Scientist: The target is the DUF6455 domain-containing protein from Roseibium: MGWIDRMNERAALMGRMLETIDAMDPEQQGHSLARGLRTASGNCMNCKNAEACARWLDEHPEGTGMAPEICLNRTLFASWKKN

The starting nanobody, numbered sequentially along its chain, is: QVQLVESGGGSVQAGGSLRLSCAASGNISRINTFGWFRQAPGKEREGVAALIVYFGIAYYADSVKGRFTVSLDNAKNTVYLQMNSLKPEDTALYYCAALEYTPRRGRGLRDSIGYWGQGTQVTVSA

Folding the sequences together gives this model.
């Protein structure tokens, strides 16, 4: 089970983060986005702050403009936001 | 209440290919990850491949990377495992799994809930 269960948790947190900060632009398609998603997923897989991330997400149910400072993907996700 | 039914197992010679199927039914809207696992005789069950549904990103155990490919047909709710360049070491009972994720709270639910198929046998002869 181990690594797949961990991956399941981290993917869910990543999805919640993107929705919370309104960073996922469905009009961004193609090679650049696919590479970015794999990079972001890798960062979440290696993140040591998953518990704090989950708590932060629970505290922002209405959304906010930016990921917390503890998020390894803070800058990357900001680059995905629509102007 | 998710049901998973595997198929596509069988016997094949080393170097051959097989495609396993996992048909998912029931309330699948909360499934975050589909996984393939295997258990060889005398060994513990191990994760082989995982597909994150939301992002369409796949991950693989090092032992199968480059040889196995996991995919999902959303219209059929069917997960596939394409296995190429098969080796005798790949002989195992292969399981499909579906994992939910319940969002974590400070003191809330944290566990993934797993649903499992019955398994399909893959046998690779030298």
């Amino acid at each position: 089970m181990g690594w797949i269960d961990r991956m399941n948790e981290r993917a869910a947190l990543m999805g919640r983060m993107l929705e919370t900060i309104d960073a996922m632009d469905p009009e961004q398609q193609g090679h650049s986005l696919a590479r970015g998603l794999r990079t972001a997923s890798g960062n979440c897989m290696n993140c040591k702050n998953a518990e704090a991330c989950a708590r932060w997400l629970d505290e922002h149910p209405e959304g906010t403009g930016m990921a917390p400072e503890i998020c390894l993907n803070r800058t990357l996700f900001a680059s995905w936001k629509k102007n | 209440q998710v049901q998973l039914v595997e198929s596509g197992g069988g016997s094949v010679q080393a170097g051959g290919s097989l495609r396993l199927s996992c048909a998912a039914s029931g309330n699948i809207s909360r499934i975050n990850t589909f996984g393939w696992f295997r258990q060889a005789p005398g060994k513990e069950r191990e994760g082989v491949a995982a597909l994150i549904v939301y992002f369409g990103i796949a991950y693989y155990a090092d032992s199968v990377k480059g040889r196995f490919t996991v995919s999902l047909d959303n219209a059929k709710n069917t997960v596939y495992l394409q296995m190429n360049s098969l080796k005798p070491e790949d002989t195992a009972l292969y399981y499909c799994a579906a994992l939910e994720y319940t969002p974590r709270r400070g003191r809330g639910l944290r566990d993934s809930i797993g649903y499992w198929g019955q398994g399909t046998q893959v046998t690779v002869s030298a």

Colleague: The structures and every change in binding are computed predictions, unconfirmed by measurement.

Scientist: The first trial is A58Y/R104W. Binder A58 in CDR2 grazes target R38, and R104 in CDR3 grazes target R16 and D58. What happens?

Colleague: Predicted affinity is far lower, and no reliable complex emerges. The two large rings may crowd the edge of the interface, though such slight original contacts explain little.

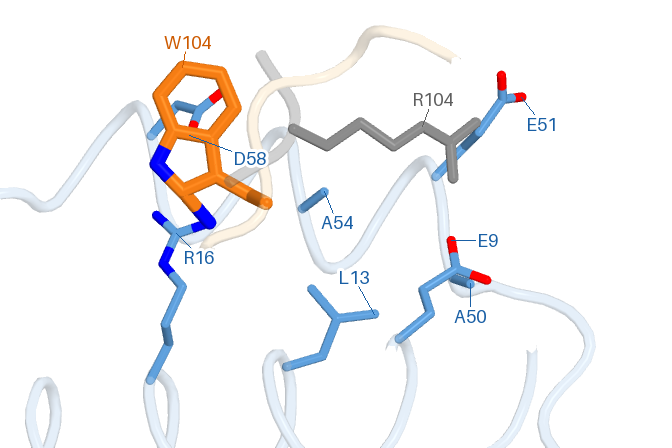
R104W is shown with target L13, R16 and D58, with the old side chain gray, the new one orange and target residues blue. The close-ups each come from a single predicted structure, whose polar contacts are dashed; some don't hold up in repeat predictions, and the text doesn't count them.

Scientist: What about P103T/R105E in CDR3? The proline rests against target R16, and the arginine against target D58.

Colleague: It ranks about the same, so the starting design stays. Neither new residue keeps a steady hold on the target, which suggests those contacts are dispensable.

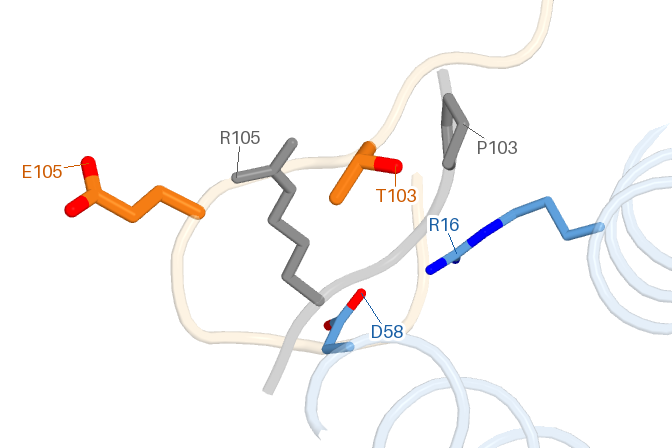
P103T/R105E is shown near target R16 and D58, with the old binder laid onto the new pose.

Scientist: Next is T33P/I52V/P103V. T33 in CDR1 hydrogen-bonds to target N8, I52 in CDR2 lies against target M7 and A11, and P103 meets target R16.

Colleague: The calculation strongly disfavors it and cannot place the binder with confidence. Since P103 already tolerated threonine, I suspect the other two: proline removes a hydroxyl and constrains the backbone, while valine shortens a hydrophobic contact.

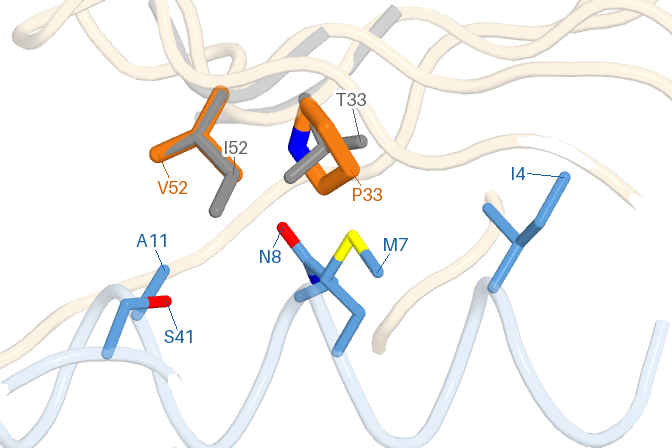
T33P and I52V are laid onto the earlier pose beside target M7, N8 and A11.

Scientist: And G35P/L99I? G35 in CDR1 only brushes target I4, while L99 in CDR3 sits against target I4 and N8.

Colleague: That is predicted to bind more weakly. P35 reaches target I4, but I99 keeps only N8, and the pose shifts. Binder N32 and T33 lose their packing against target N8, and N32 its hydrogen bond to that residue's backbone. The new shapes probably disturb the fit there.

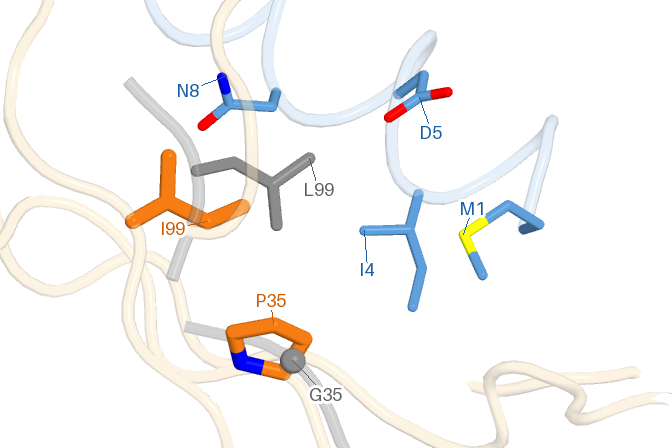
G35P/L99I is shown with target I4 and N8.

Scientist: How does Y59W fare? This CDR2 tyrosine lies against target W3 and M7 and hydrogen-bonds to target S41.

Colleague: It ranks far worse, with no dependable binding arrangement. Tryptophan is bulkier and lacks the hydroxyl, so the site probably suits tyrosine's particular size and polar tip.

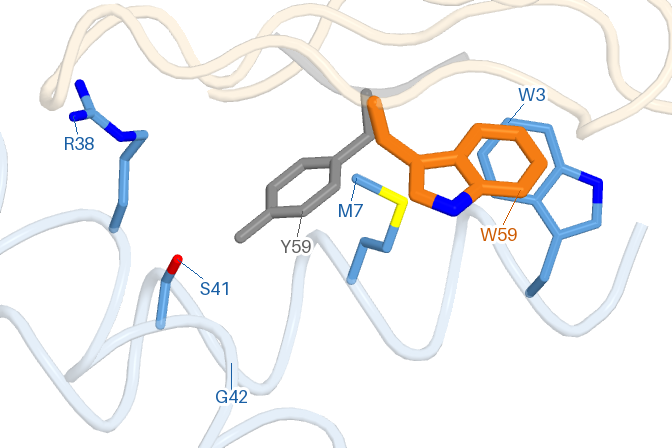
Y59W is shown with target W3, M7 and S41.

Scientist: Consider N32L/I52F/R110F. N32 in CDR1 hydrogen-bonds to target N8, including its backbone. I52 touches target M7 and A11, and R110 in CDR3 has no regular partner.

Colleague: The trio is expected to hurt badly, and the pose becomes uncertain. Leucine's side chain cannot make hydrogen bonds, and phenylalanine may overfill position 52, but their effects can't be separated.

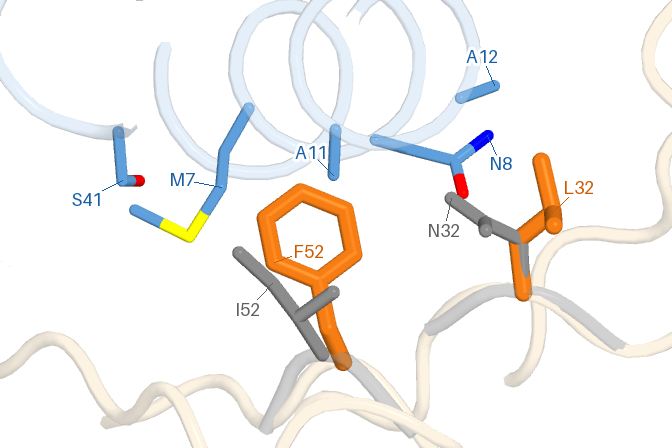
N32L and I52F are laid onto the earlier pose near target M7, N8 and A11.

Scientist: Then comes A50F/Y54A/Y101L. In CDR2, A50 nestles against target W3 and I4, while Y54 makes no lasting contact. Y101 in CDR3 touches target A12.

Colleague: Predicted binding is much weaker, without a credible complex. An alanine already touching the target probably leaves little room for a ring, though the other replacements may contribute.

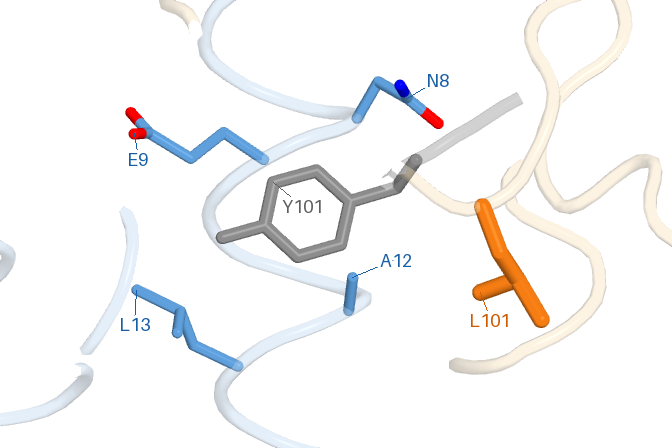
Y101L is laid onto the earlier pose beside target N8, E9 and A12.

Scientist: What does T33V/S112Q do? Both T33 and S112, which is in CDR3, hydrogen-bond to target N8.

Colleague: Predicted affinity is higher, and this becomes the best design so far. V33 gives up the hydrogen bond but packs against target M7 and N8. The longer Q112 keeps a bond to N8 and also reaches target D5. Binder F55 loses target A11. The added packing plausibly outweighs the losses, though neither replacement is isolated.

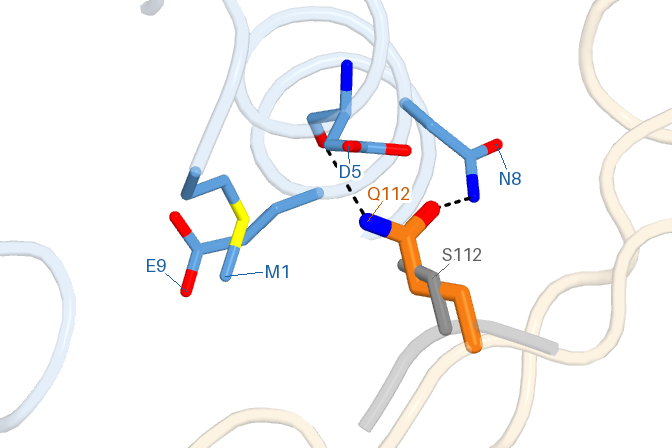
S112Q is shown with target D5 and N8.

Scientist: On that design, take V33P/F55K/I57G. V33 touches target M7 and N8. In CDR2, F55 covers target M14, L18 and L37, and I57 meets target L37 and R38.

Colleague: It ranks much worse, and its placement is unreliable. Lysine brings a charge to a greasy patch, glycine removes a side chain, and proline restricts CDR1. Any of these could be responsible.

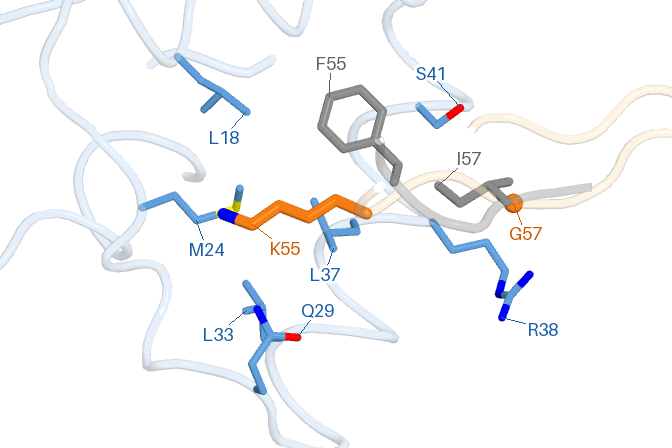
F55K and I57G are laid onto the earlier pose near target L18, L37 and R38.

Scientist: What about N32R alone, replacing the asparagine that hydrogen-bonds to target N8 and its backbone?

Colleague: It is heavily disfavored by the calculation, which finds no convincing pose. Arginine can donate hydrogen bonds, but it is long and charged. This close approach to the helix seems to need a compact polar group.

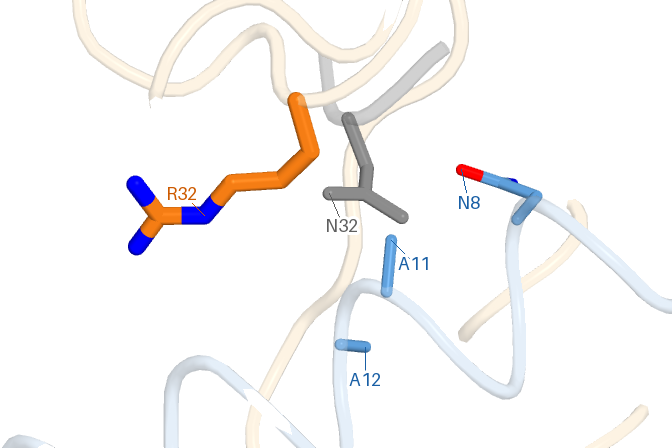
N32R is shown with target N8, A11 and A12.

Scientist: A50D/L51F/F55W is all in CDR2. A50 now contacts target W3, I4 and M7, L51 skims M7, and F55 lies on target M14, L18 and L37.

Colleague: Predicted affinity drops sharply, leaving the complex ill-defined. Burying aspartate among hydrophobic residues is usually costly, and the two enlarged side chains may add crowding.

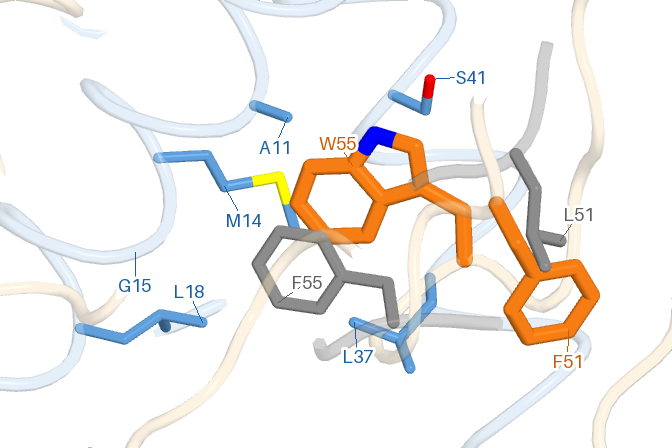
L51F and F55W are shown with target M14, L18 and L37.

Scientist: And N32V/Y101N? N32 has its hydrogen bonds to target N8, and Y101 rests on target A12.

Colleague: The pair is predicted to bind far more weakly, with no trustworthy pose. Valine cannot reproduce asparagine's hydrogen bonds, which could be enough, but this trial doesn't separate that from losing the tyrosine ring.

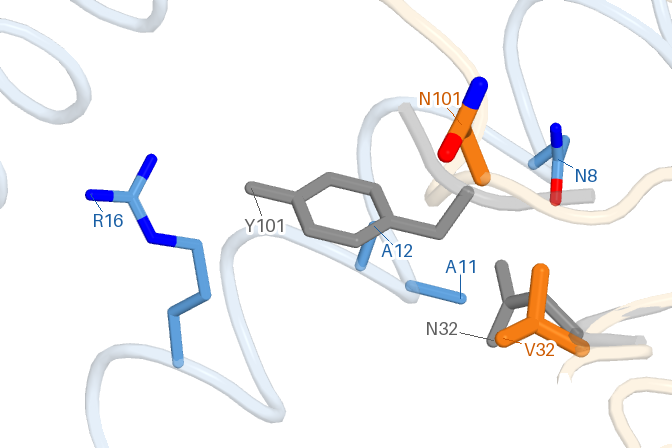
N32V/Y101N is laid onto the earlier pose beside target N8 and A12.

Scientist: What does L99M do, where the leucine lies against target I4 and N8?

Colleague: It ranks worse. Methionine keeps both contacts and adds target D5, and binder L109 gains target A12. However, binder E100 loses its backbone hydrogen bond to N8, and Q112 its packing against D5. The longer chain may unsettle its neighbors, so reaching further need not help.

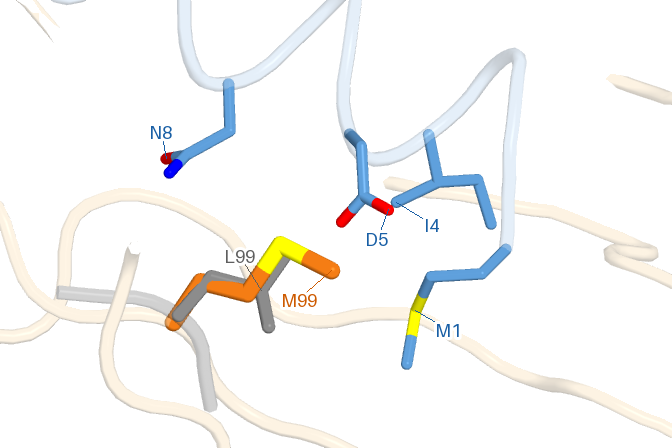
L99M is shown with target I4, D5 and N8.

Scientist: Next is A50T/Y101Q/Q112L. A50 touches target W3, I4 and M7, and Y101 touches target A12. Q112 meets target D5 and hydrogen-bonds to target N8.

Colleague: It is expected to hurt greatly, and the binder's position is left in doubt. Leucine forfeits a hydrogen bond, and threonine adds a polar branch in a snug hydrophobic spot. The blame could be shared.

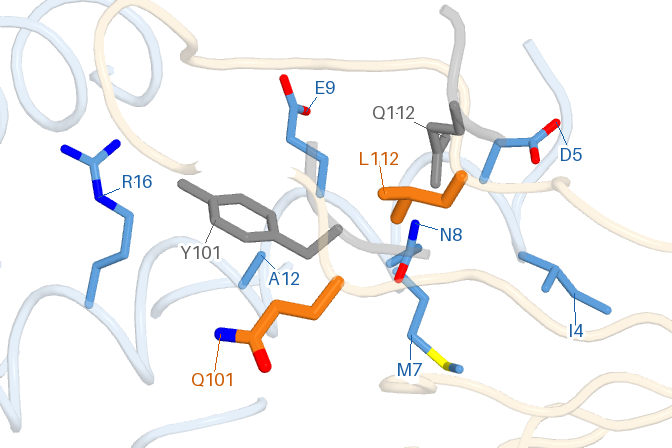
Y101Q and Q112L are laid onto the earlier pose near target D5, N8 and A12.

Scientist: How about Y54K? In the best design so far, this tyrosine leans on target M24.

Colleague: It is predicted to bind more tightly and is carried forward. K54 forms a salt bridge with target E19. At this peripheral position, pairing opposite charges appears to be worth more than the ring's packing.

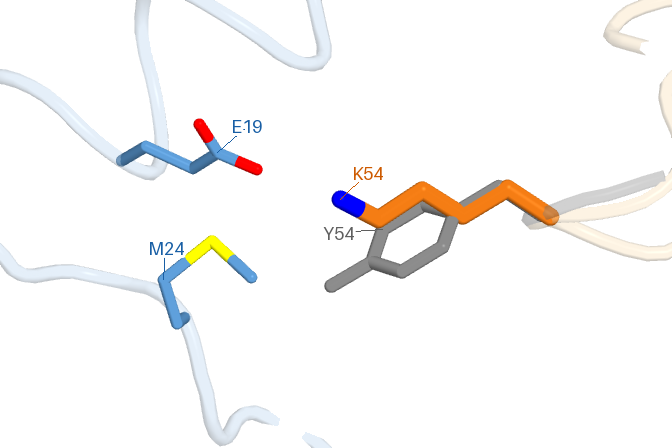
Y54K is shown with target E19 and M24.

Scientist: Now V53P/I57V/E100G. V53 in CDR2 has no consistent contact, I57 touches target L37 and R38, and E100 hydrogen-bonds to target N8 through its backbone.

Colleague: The calculation favors it, making it the best design so far. P53 stays off the target, V57 meets target R38 and S41, and G100 preserves the backbone bond, which needs no side chain. Binder N32 and F55 gain target A11. N32 loses its packing on N8 and its bond to that backbone, and binder G47 loses a backbone bond to target W3. These mixed changes don't clearly explain the gain.

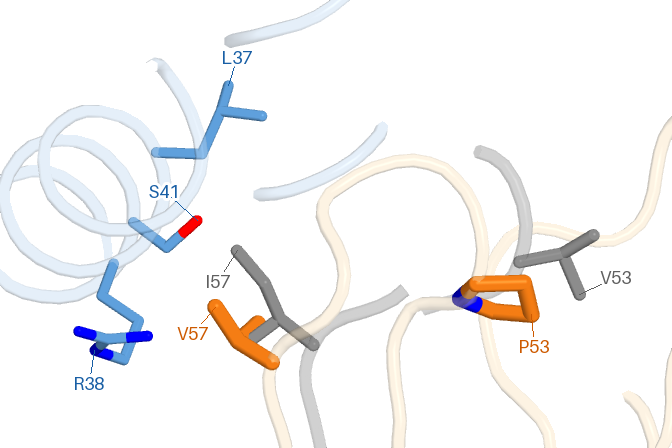
V53P and I57V are shown with target L37, R38 and S41.

Scientist: From there, what about N32R/F55A/L99R? N32 bonds to target N8 and touches A11, F55 covers target A11, M14, L18 and L37, and L99 meets target I4 and N8.

Colleague: It ranks far worse, with no well-defined complex. N32R was already damaging alone. Stripping away the ring and putting a charge beside target I4 probably add to that.

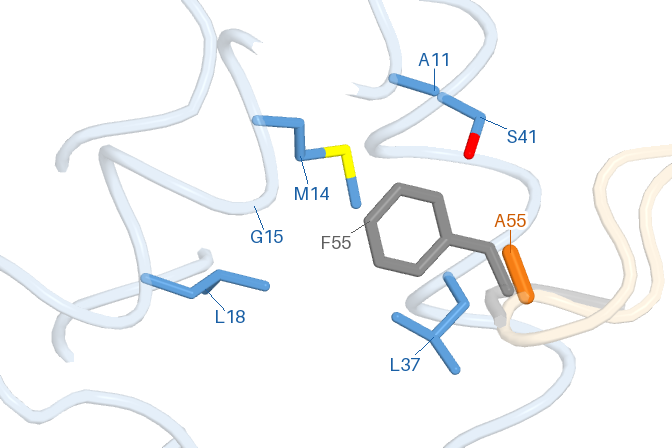
F55A is laid onto the earlier pose near target M14, L18 and L37.

Scientist: And F55Q/G100S/Y101R? F55 covers that same patch, G100 makes the backbone bond to target N8, and Y101 now lies along target N8, E9 and A12.

Colleague: Predicted affinity is much lower, and the pose cannot be trusted. Polar glutamine is a poor match for methionine and leucines, although the CDR3 replacements could matter too.

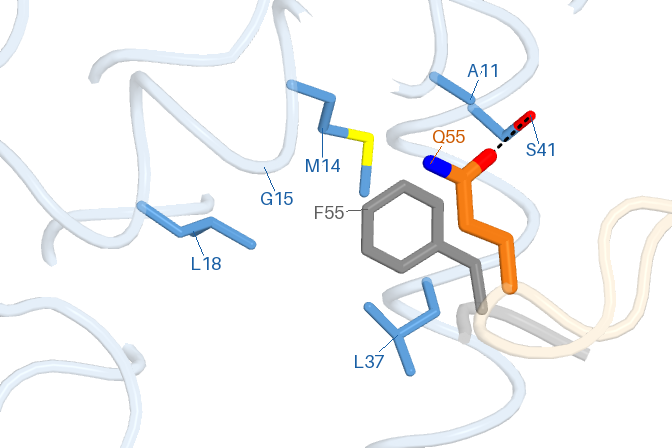
F55Q is shown with target M14, L18 and L37.

Scientist: What of F34M/L51I/Y101N? F34 in CDR1 has no steady partner on the target, L51 skims target M7, and Y101 contacts target N8, E9 and A12.

Colleague: It ranks better and is kept. M34 stays off the target, I51 still skims M7, and N101 only brushes N8 and A12. Elsewhere, binder N32 regains packing on target N8, Y59 regains its bond to target S41, and L109 reaches target E51, while N32 and F55 lose A11. The benefit may be an indirect settling of the loops. Tolerance of Y101N here also points to N32V as the earlier pair's likelier problem.

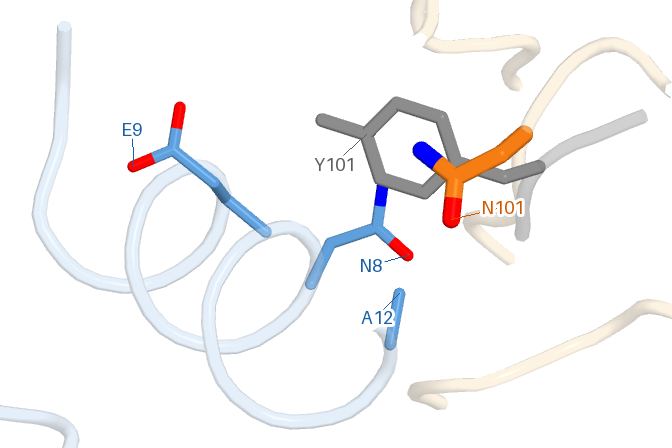
Y101N is shown with target N8, E9 and A12.

Scientist: Which design is best overall?

Colleague: That one, carrying T33V/F34M/L51I/V53P/Y54K/I57V/E100G/Y101N/S112Q. It ranks far better than the start and has a confidently predicted interface. Its sequence is: QVQLVESGGGSVQAGGSLRLSCAASGNISRINVMGWFRQAPGKEREGVAAIIPKFGVAYYADSVKGRFTVSLDNAKNTVYLQMNSLKPEDTALYYCAALGNTPRRGRGLRDQIGYWGQGTQVTVSA

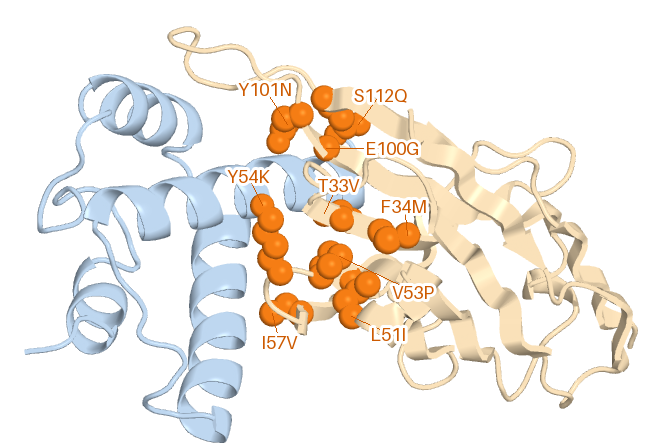
The whole final complex shows the target in pale blue, the binder in pale orange and side chains that differ from the start as orange spheres.

Scientist: So what does this target want from a binder?

Colleague: The predictions favor a close polar fit around target N8, with hydrogen bonds from binder N32, Q112 and the backbone at position 100. Hydrophobic packing surrounds it: binder V33 and I52 on target M7, and L99, a small A50 and framework F37 on target I4. Binder F55 covers target M14, L18 and L37, while V57 meets target R38 and S41. Y59 pairs a ring against target W3, M7 and M45 with hydrogen bonds to S41 and the G42 backbone.

Further out, binder L109 spans target E9, L13, A50, E51 and A54, and the G108 backbone bonds to target D58. Lysine is favored at binder position 54, though its salt bridge to target E19 is not among the final model's main contacts. Binder R110 sits close to target R16, a possible repulsion. Binder positions 101, 103 and 105 appear more forgiving.

The clearest things to avoid are arginine at binder position 32, tryptophan at 59 and methionine at 99, each disfavored alone. On evidence from combinations only, the predictions also argue against hydrophobic residues at 32, bulk or charge at 50, proline at 33 or 35, and replacing I52 or F55.